Q: The target is MIP18 family-like domain-containing protein, from Bacteria, and the binder is an antibody Fv, numbered sequentially along each chain, with H: for heavy and L: for light.
Target sequence: MTREEVYQAIEKVEHPEIAATLVELGMILDISVQGQTATVAMALPTLGIPEMVQVALSDSLRQPIENLGLKMEVEFFEMTDQAKNNFFQMAQARWKGSI
Starting binder, the first baseline: VH: EVQLVESGGGLVKPGGSLRLSCAASGFEFKGSFLHWVRQAPGKGLEWVSSIYGGGDNAYYADSVKGRFTISRDNSGNSLFLQMNSLRVEDTAVYYCARSNYRLEGNSLVYTIANWGQGTLVTVSS VL: QSVLTQTPSASGTPGQRVTISCSGSRSNIGLYDVYWFQQFPGAAPQLLIYRDDERRSGVPARFSGSKSDTSASLAISGLRSEDEAHYYCAAWDRSLNELVFGGGTKVTVL

Predicted structure:
Amino acid sequence: MTREEVYQAIEKVEHPEIAATLVELGMILDISVQGQTATVAMALPTLGIPEMVQVALSDSLRQPIENLGLKMEVEFFEMTDQAKNNFFQMAQARWKGSI
Amino acid sequence: EVQLVESGGGLVKPGGSLRLSCAASGFEFKGSFLHWVRQAPGKGLEWVSSIYGGGDNAYYADSVKGRFTISRDNSGNSLFLQMNSLRVEDTAVYYCARSNYRLEGNSLVYTIANWGQGTLVTVSS
Amino acid sequence: QSVLTQTPSASGTPGQRVTISCSGSRSNIGLYDVYWFQQFPGAAPQLLIYRDDERRSGVPARFSGSKSDTSASLAISGLRSEDEAHYYCAAWDRSLNELVFGGGTKVTVL
């Protein structure tokens, strides 16, 4: 499996609380494939959220990646200031939840 | 208006079982973290369990692992707590609570803002 | 028993300032946001402070939160009789992978 095949498998996965894909939100920084493992580098607007919430955000990527016969690993990074601005503009426009 | 309403509490003997329910409204249920937090009479708050999504991300306090099961029905906007092998020390008011992200300017804030009024579970011989 | 340590009680007369402390560790307060809850007798807890020092909408400005290293504080200035309640700090804990609470502080208005 190639990096491009993993990207195609996950490119339409949406954020649980924002009507946008993780890719559109700038949350997918990189994908690497080595052996039977796909490692996804994810960007978050903050790393100060609980680990269980961070894991839940990545959980929707697992099924598409495992359907390719790969084990998923994820690394979390903080967004740059420009990426945060783009993220929050889209989040404000497309927020699914109340409050 | 966000609402969380617990039910299913009552009196049960040690070793027995109860199923608690929490009916939810006023928010996007399937994208929320939901929690059970309990408070023994005259005591402080104790986190019991949390769940996200379809139940693959369920978490438990060590004191209830193996005895309690958290679950949710996203089509019915309901949270559940199945409590088995109940002990006297499980006697408490059980609260349903919700965490959510909130946008505040250019910040994404994670809060635990919404609580139900609780349901009393009494475990006594 | 509580992962976060609070003094069990505090008191003041109307108009005074009361400070409630909450002591944690690098696995909780040192990494994650601190929450403060107010609980009146017979009622559910209500969120008062989040993200260490942010007041929930509708909470009077006389309530303020702060954090330094692994400890947090809630201050009530201009104490009023309606402030008589239990106050709980809370934070997520990385080592336990749990939400942890302080033991609570009963504030009495004399």
All structures here are modelled, and every change in binding is a prediction, not a measurement. Is the interaction with the target likely to be reinforced by H:Y59->P together with H:S107->N?

A: No, it is likely left as is, so the baseline stays. H:Y59, in CDR-H2, lies against target M52, while H:S107, in CDR-H3, only grazes target F88. The model places neither new side chain with confidence. Proline lacks tyrosine's aromatic ring, so a loss might be expected, but the contacts don't explain why none appears. With both mutations made together, their separate effects stay unknown.

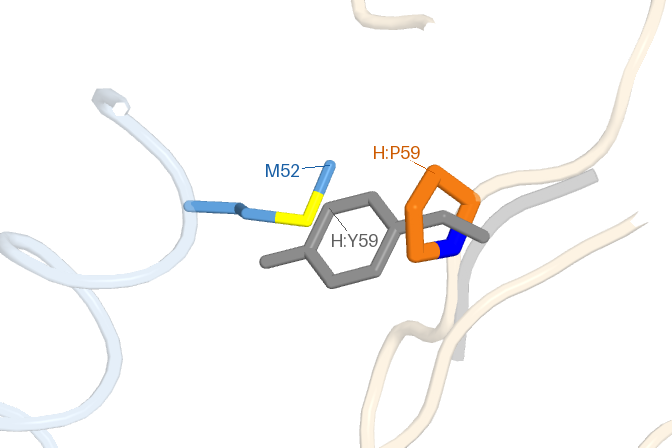
H:Y59->P, with the old side chain in gray, the new one in orange and target M52 in blue. These views use one predicted model apiece and draw its polar contacts as dashes; the text counts only contacts that most of the models share.

Q: Report the expected binding outcome of H:Y52->H relative to the baseline.

A: Likely comparable, so tyrosine stays in the baseline. In CDR-H2, H:Y52 packs against target A56. The histidine keeps that neighbour and also reaches target V55 and D59. Histidine is smaller but still aromatic and polar, which may be why it suits this mixed surface about equally well. The added contacts bring no predicted gain.

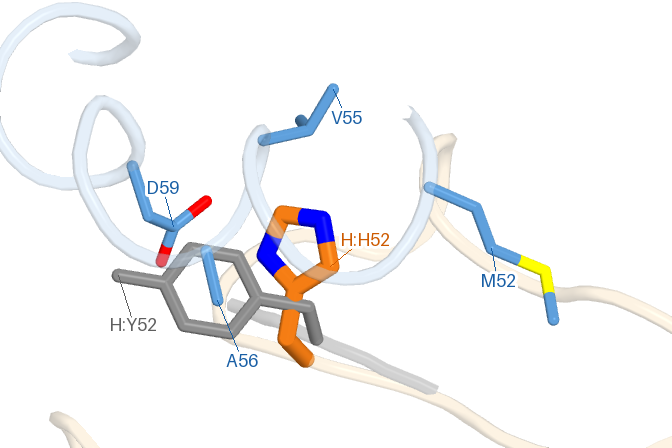
H:Y52->H, with target M52, V55, A56 and D59 drawn.

Q: Suppose H:R102->W were introduced into the binder. What would happen to its binding?

A: Probably little change at all, and the baseline is kept. H:R102, in CDR-H3, rests on target I99, at the very end of the target chain. The tryptophan has no dependable position in the model. The arginine's contact is probably not critical, since swapping its charge for a large aromatic ring costs nothing noticeable.

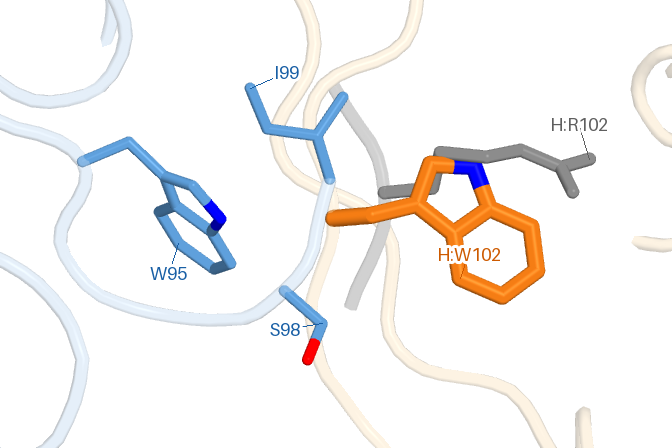
H:R102->W, with target W95, S98 and I99 drawn.

Q: In the computational model, does H:L108->R tighten or loosen the complex with the target?

A: It loosens the modelled complex, so the mutation is dropped. H:L108, in CDR-H3, sits among target F87, F88 and W95, a strongly aromatic, greasy setting. The model cannot settle the arginine there. The likely reason is polarity: a charged side chain gives up water to enter such a place, and no acidic partner is seen to repay it.

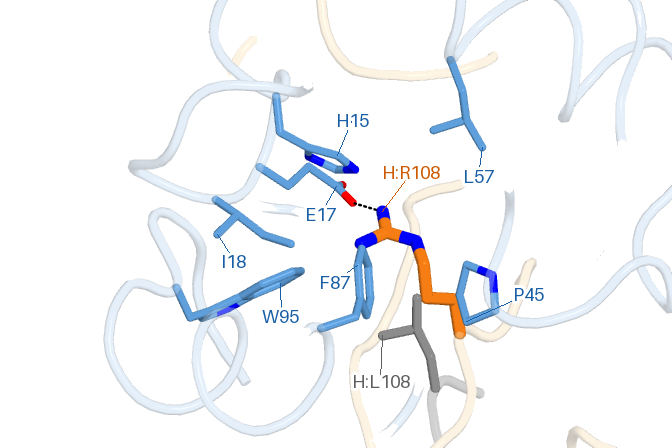
H:L108->R, with target H15, E17, I18, P45, L57, F87 and W95 drawn.

Q: I wonder if you could help me understand the effect of L:Y32->W on how well the binder recognises the target.

A: Recognition is predicted to suffer, and the baseline keeps its tyrosine. L:Y32, in CDR-L1, lies over the target loop at G48, I49 and P50. Tryptophan is also aromatic, but it is larger and lacks the tyrosine hydroxyl, and its position is uncertain. Size is the likelier problem, though the model doesn't settle it.

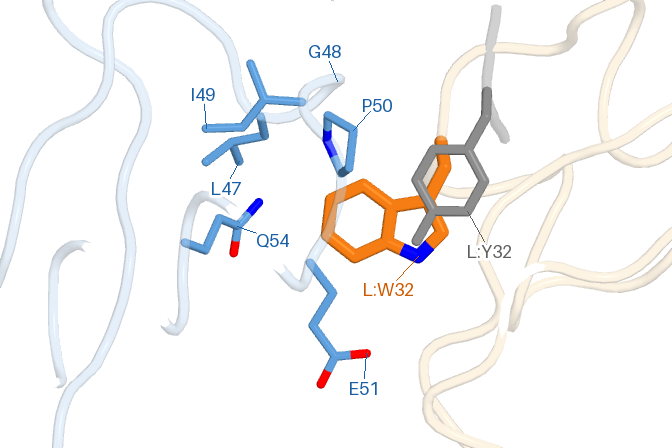
L:Y32->W, with target L47, G48, I49, P50, E51 and Q54 drawn.

Q: Is the interaction with the target likely to be reinforced by H:E28->W?

A: No, it is likely left as is, and the baseline is unchanged. H:E28, in CDR-H1, comes only marginally near target K96. Their charges are opposite, but the contact is slight, so losing it probably matters little. The tryptophan finds no well-defined place on the target to make its bulk count.

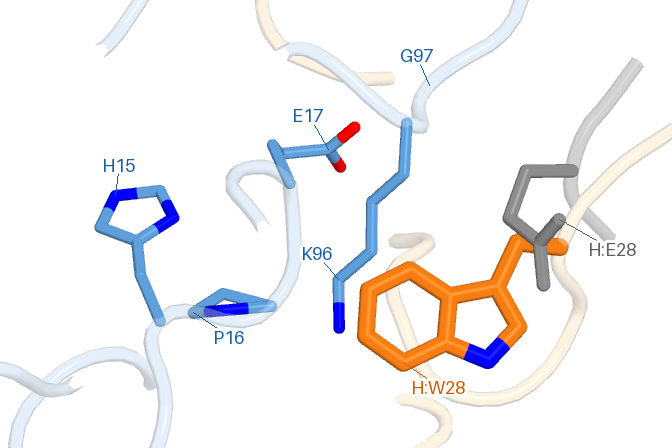
H:E28->W, with target H15, P16, E17, K96 and G97 drawn.

Q: Report the expected binding outcome of L:W92->M relative to the baseline.

A: Likely impaired, so the tryptophan stays. L:W92, in CDR-L3, covers target P50 and M52. Methionine is hydrophobic too, but it is slimmer and flexible, and the model gives it no firm position. The loss probably reflects the missing broad aromatic surface, since greasiness alone doesn't preserve the predicted binding.

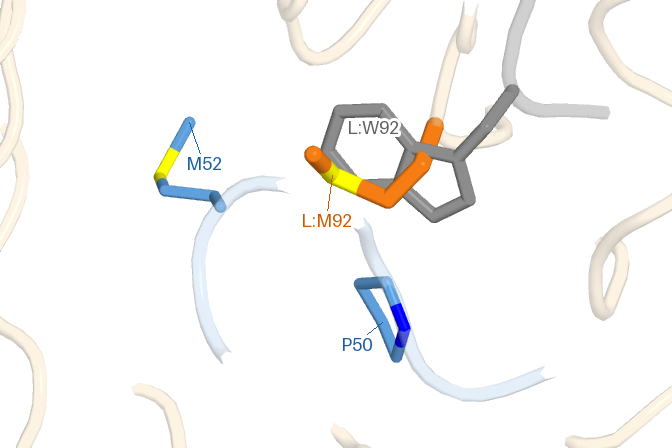
L:W92->M, with target P50 and M52 drawn.

Q: Suppose H:Y110->N were introduced into the binder. What would happen to its binding?

A: It would probably weaken, so the baseline stands. H:Y110, in CDR-H3, packs against target V53. Asparagine is small and polar, with no ring to lay against a valine, and its modelled position is unreliable. Lost hydrophobic contact is the likely cause.

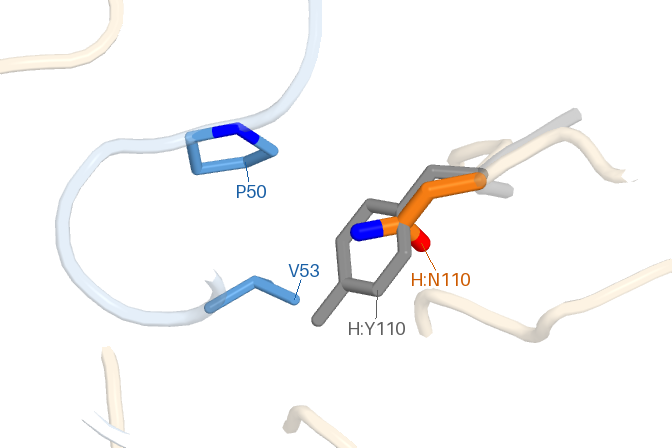
H:Y110->N, with target P50 and V53 drawn.

Q: In the computational model, does H:S50->F tighten or loosen the complex with the target?

A: It tightens the modelled complex, and the design carrying H:F50 becomes the new baseline. H:S50, in CDR-H2, just touches target M52. The phenylalanine packs firmly on M52 and V53. Nearby contacts shift: H:Y110 gains target I49, while H:F33 lets go of M52 and H:Y101 of V53. A large hydrophobic ring where a small polar group made little contact is the likely source of the gain.

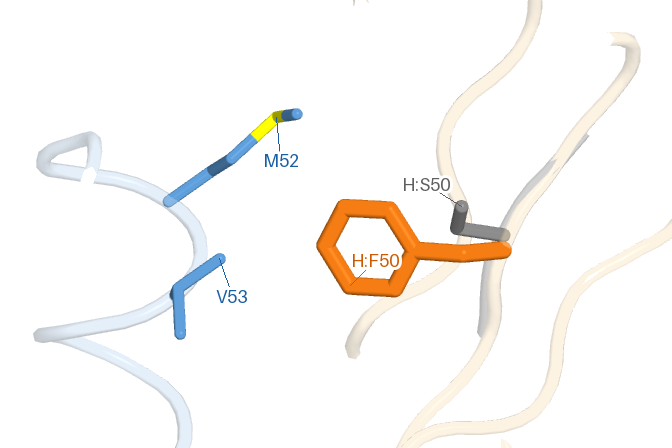
H:S50->F, with target M52 and V53 drawn.

Q: With H:F50 in place, I wonder if you could help me understand the effect of H:Y59->D on how well the binder recognises the target.

A: Recognition is predicted to suffer, so H:Y59 remains. The new aspartate still touches target M52, as the tyrosine does, but H:F50 loses its contact with target V53. A short, charged side chain is probably a poor match for methionine, so keeping the same neighbour doesn't mean keeping the same quality of contact.

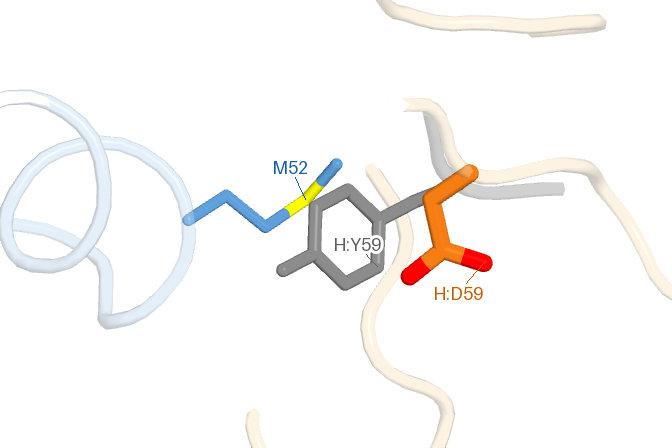
H:Y59->D, with target M52 drawn.

Q: Is the interaction with the target likely to be reinforced by H:N106->E?

A: No, it is likely left as is, and asparagine stays in the baseline. H:N106, in CDR-H3, hydrogen-bonds to target Q92. The glutamate loses that bond and only brushes target F88. Elsewhere, L:N97 picks up packing on target M52, which may offset the loss, though the contacts alone can't prove it.

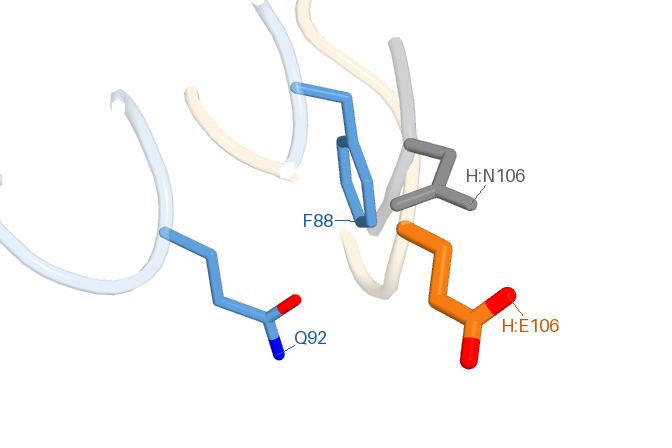
H:N106->E, with target F88 and Q92 drawn.

Q: Report the expected binding outcome of H:L108->F with L:D33->N relative to the baseline.

A: Likely impaired, so neither mutation is kept. H:L108 now packs against target P45 as well as F87, F88 and W95; L:D33, in CDR-L1, only skims target G48. Neither replacement is confidently positioned. Phenylalanine is hydrophobic but bulkier than leucine, so crowding is possible. The pair is not separated, so the loss can't be pinned on either one.

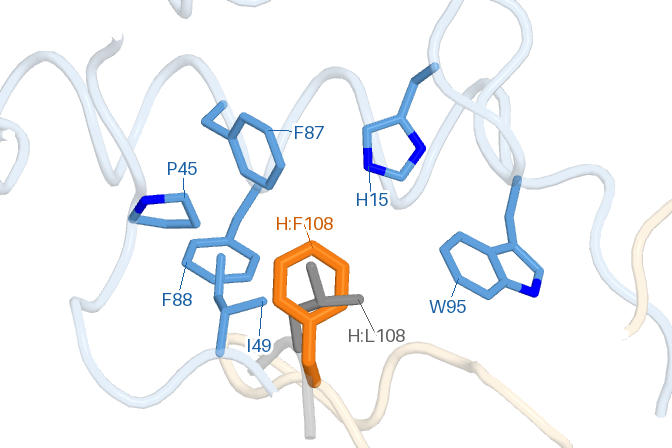
H:L108->F, with target H15, P45, I49, F87, F88 and W95 drawn.

Q: Suppose H:D56->G and H:L108->F were introduced into the binder together. What would happen to its binding?

A: It would probably weaken by a large margin, and the baseline is retained. H:D56, in CDR-H2, sits near target D59, which carries the same negative charge, so removing it might look helpful. Any such relief doesn't show in the result. Both new residues are poorly defined in the model. Glycine removes the whole side chain, and phenylalanine again replaces the leucine near P45, F87, F88 and W95, but the shares of the loss remain unknown.

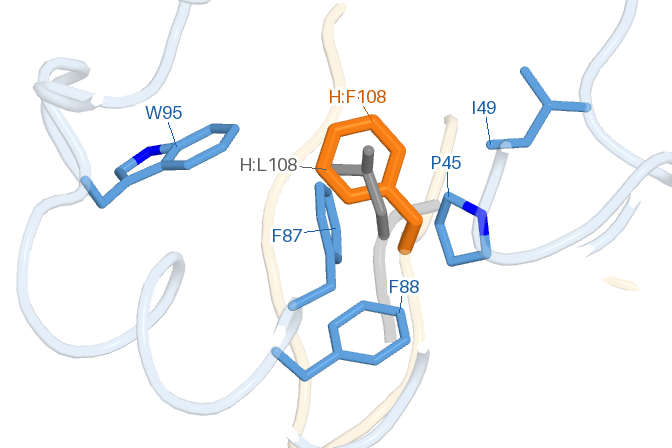
H:L108->F from this double mutant, with target P45, I49, F87, F88 and W95 drawn.

Q: In the computational model, does H:Y59->R tighten or loosen the complex with the target?

A: It loosens the modelled complex, so the tyrosine stays. The arginine has no trustworthy position where H:Y59 packs on target M52. Aspartate also weakens predicted binding here, so the sign of the charge is probably not the main issue; a charged group in place of an aromatic ring seems unsuited to M52.

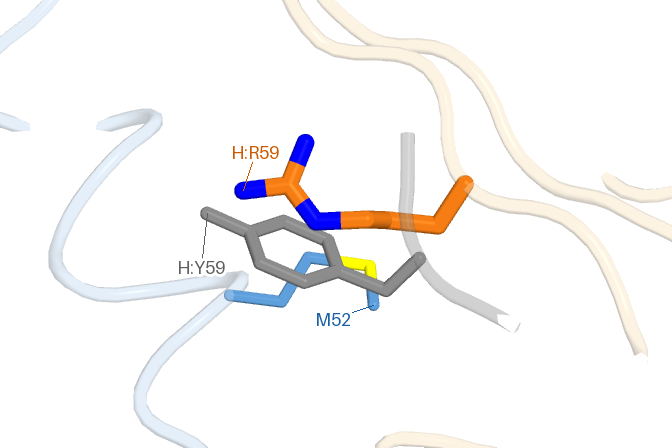
H:Y59->R, with target M52 drawn.

Q: I wonder if you could help me understand the effect of H:N57->L on how well the binder recognises the target.

A: Recognition is predicted to improve, and H:L57 joins H:F50 in the new baseline. H:N57, in CDR-H2, hydrogen-bonds to target D59. Leucine gives up that bond and packs on target V55 instead. H:Y52 also gains packing on target P16 and a hydrogen bond to E17, and L:N97 gains M52. Trading a polar contact for a hydrophobic one beside valine probably contributes.

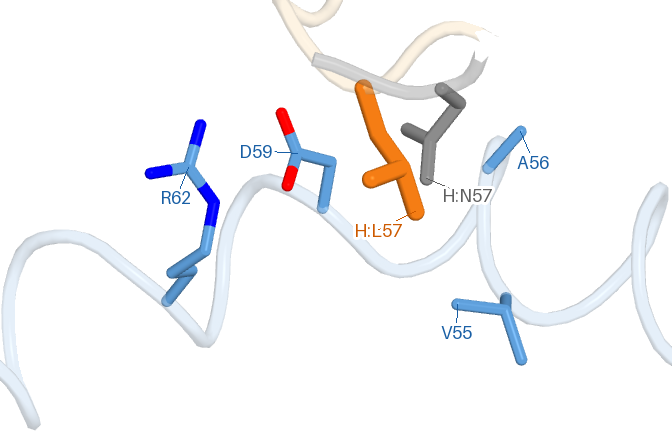
H:N57->L, with target V55, A56, D59 and R62 drawn.

Q: Is the interaction with the target likely to be reinforced by H:Y59->F on this baseline?

A: No, it is likely undermined, and the tyrosine is kept. The phenylalanine still packs on target M52, and H:L57 gains contact with D59. But H:Y52 loses its hydrogen bond to target E17, L:Y32 loses one to E51, and H:Y110 loses packing on I49. Since only a hydroxyl is removed, that group probably matters, though the contacts don't show how.

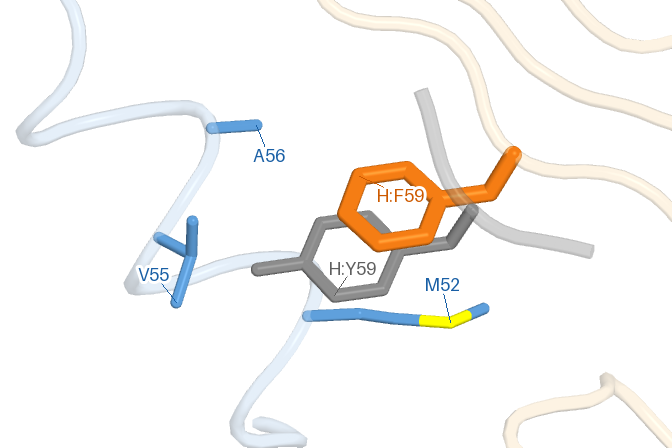
H:Y59->F, with target M52, V55 and A56 drawn.

Q: Report the expected binding outcome of H:T111->V relative to the baseline.

A: Likely impaired, so the threonine remains. H:T111, in CDR-H3, has no steady contact with the target, and neither does the valine. H:N106 gains packing on target F88, but the hydrogen bonds from H:Y52 to E17 and L:Y32 to E51 disappear. Valine is similar in size but lacks the hydroxyl, so an indirect effect through the binder is plausible, not shown.

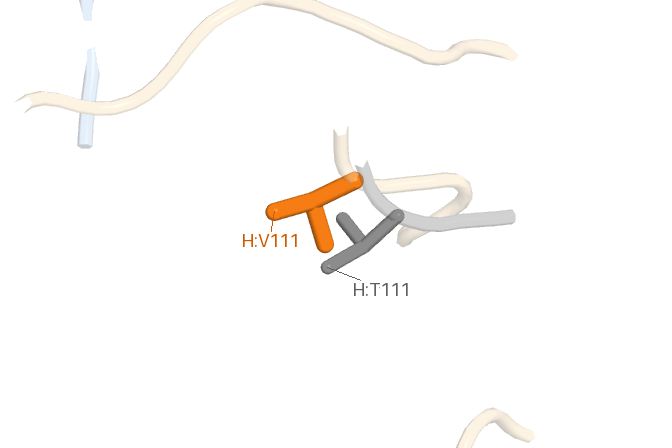
H:T111->V, with no target residue close enough to be drawn.

Q: Suppose H:F33->Y and H:Y101->L were introduced into the binder together. What would happen to its binding?

A: It would likely improve by a large margin, and both mutations enter the baseline. In CDR-H1, H:F33 packs on target V53, A56 and L57; the tyrosine keeps only V53. In CDR-H3, H:Y101 packs on I49, L57 and W95; the leucine keeps only L57.

Other contacts rearrange. H:H35 gains M52, H:L57 gains A56, and H:R98 gains a hydrogen bond to S98. Meanwhile H:F50 loses V53, and H:Y52 loses P16 and E17. A better overall fit is possible, but the contact changes don't clearly explain so large a gain, and the two mutations aren't tested apart.

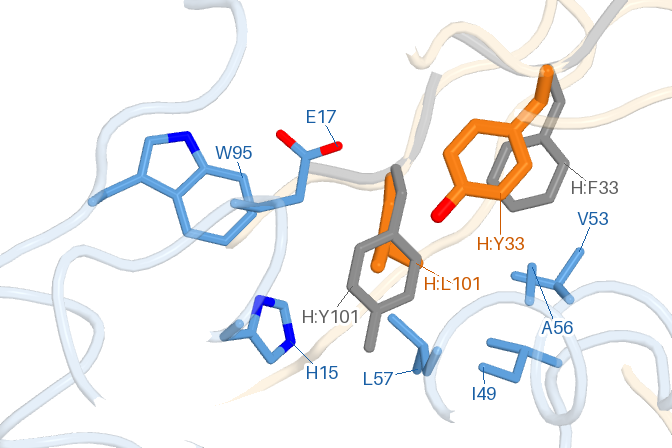
H:F33->Y and H:Y101->L, with target H15, E17, I49, V53, A56, L57 and W95 drawn.

Q: Which design is the overall best, and what does it carry?

A: It is this latest baseline, with H:F33->Y, H:S50->F, H:N57->L and H:Y101->L. It is predicted to bind far better than the starting design.
Best design: VH: EVQLVESGGGLVKPGGSLRLSCAASGFEFKGSYLHWVRQAPGKGLEWVSFIYGGGDLAYYADSVKGRFTISRDNSGNSLFLQMNSLRVEDTAVYYCARSNLRLEGNSLVYTIANWGQGTLVTVSS VL: QSVLTQTPSASGTPGQRVTISCSGSRSNIGLYDVYWFQQFPGAAPQLLIYRDDERRSGVPARFSGSKSDTSASLAISGLRSEDEAHYYCAAWDRSLNELVFGGGTKVTVL

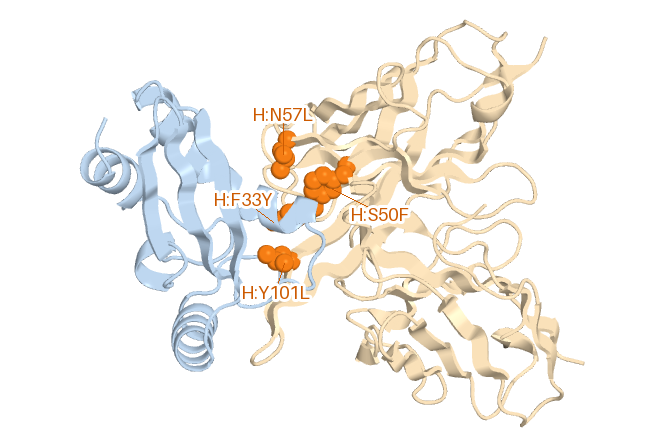
The whole final complex, with the target in pale blue, the binder in pale orange and the side chains that differ from the start as orange spheres.

Q: What, then, does this target want from a binder?

A: The predictions favor a largely hydrophobic and aromatic surface, with a few polar contacts around it. In CDR-H2, H:F50 against M52 and H:L57 against V55 and A56 each help when introduced alone. H:Y59 is best left as tyrosine: aspartate, arginine and phenylalanine all weaken predicted binding, while proline is neutral only in the starting background and alongside another mutation.

In CDR-H3, H:L108 suits the setting of P45, F88 and W95. Arginine there is unfavorable by itself; phenylalanine appears only in losing pairs, so the case against it is less certain. H:Y110, L:Y32 and L:W92 favor their original aromatic side chains around I49, P50, M52 and V53. H:Y33 and H:L101 are favored as a pair, with their individual shares unknown.

H:D56 deserves caution: in the best design it forms a salt bridge with target R62, and its only replacement, glycine, comes in a pair with a large predicted loss. H:T111 is worth keeping even without target contact. By contrast, H:E28, H:Y52, H:R102 and H:N106 each tolerate the one substitution tried, at least in the backgrounds used.

What to avoid is charge or small polar groups where the target is greasy, and the assumption that any hydrophobic side chain will do: shape and size seem to matter too.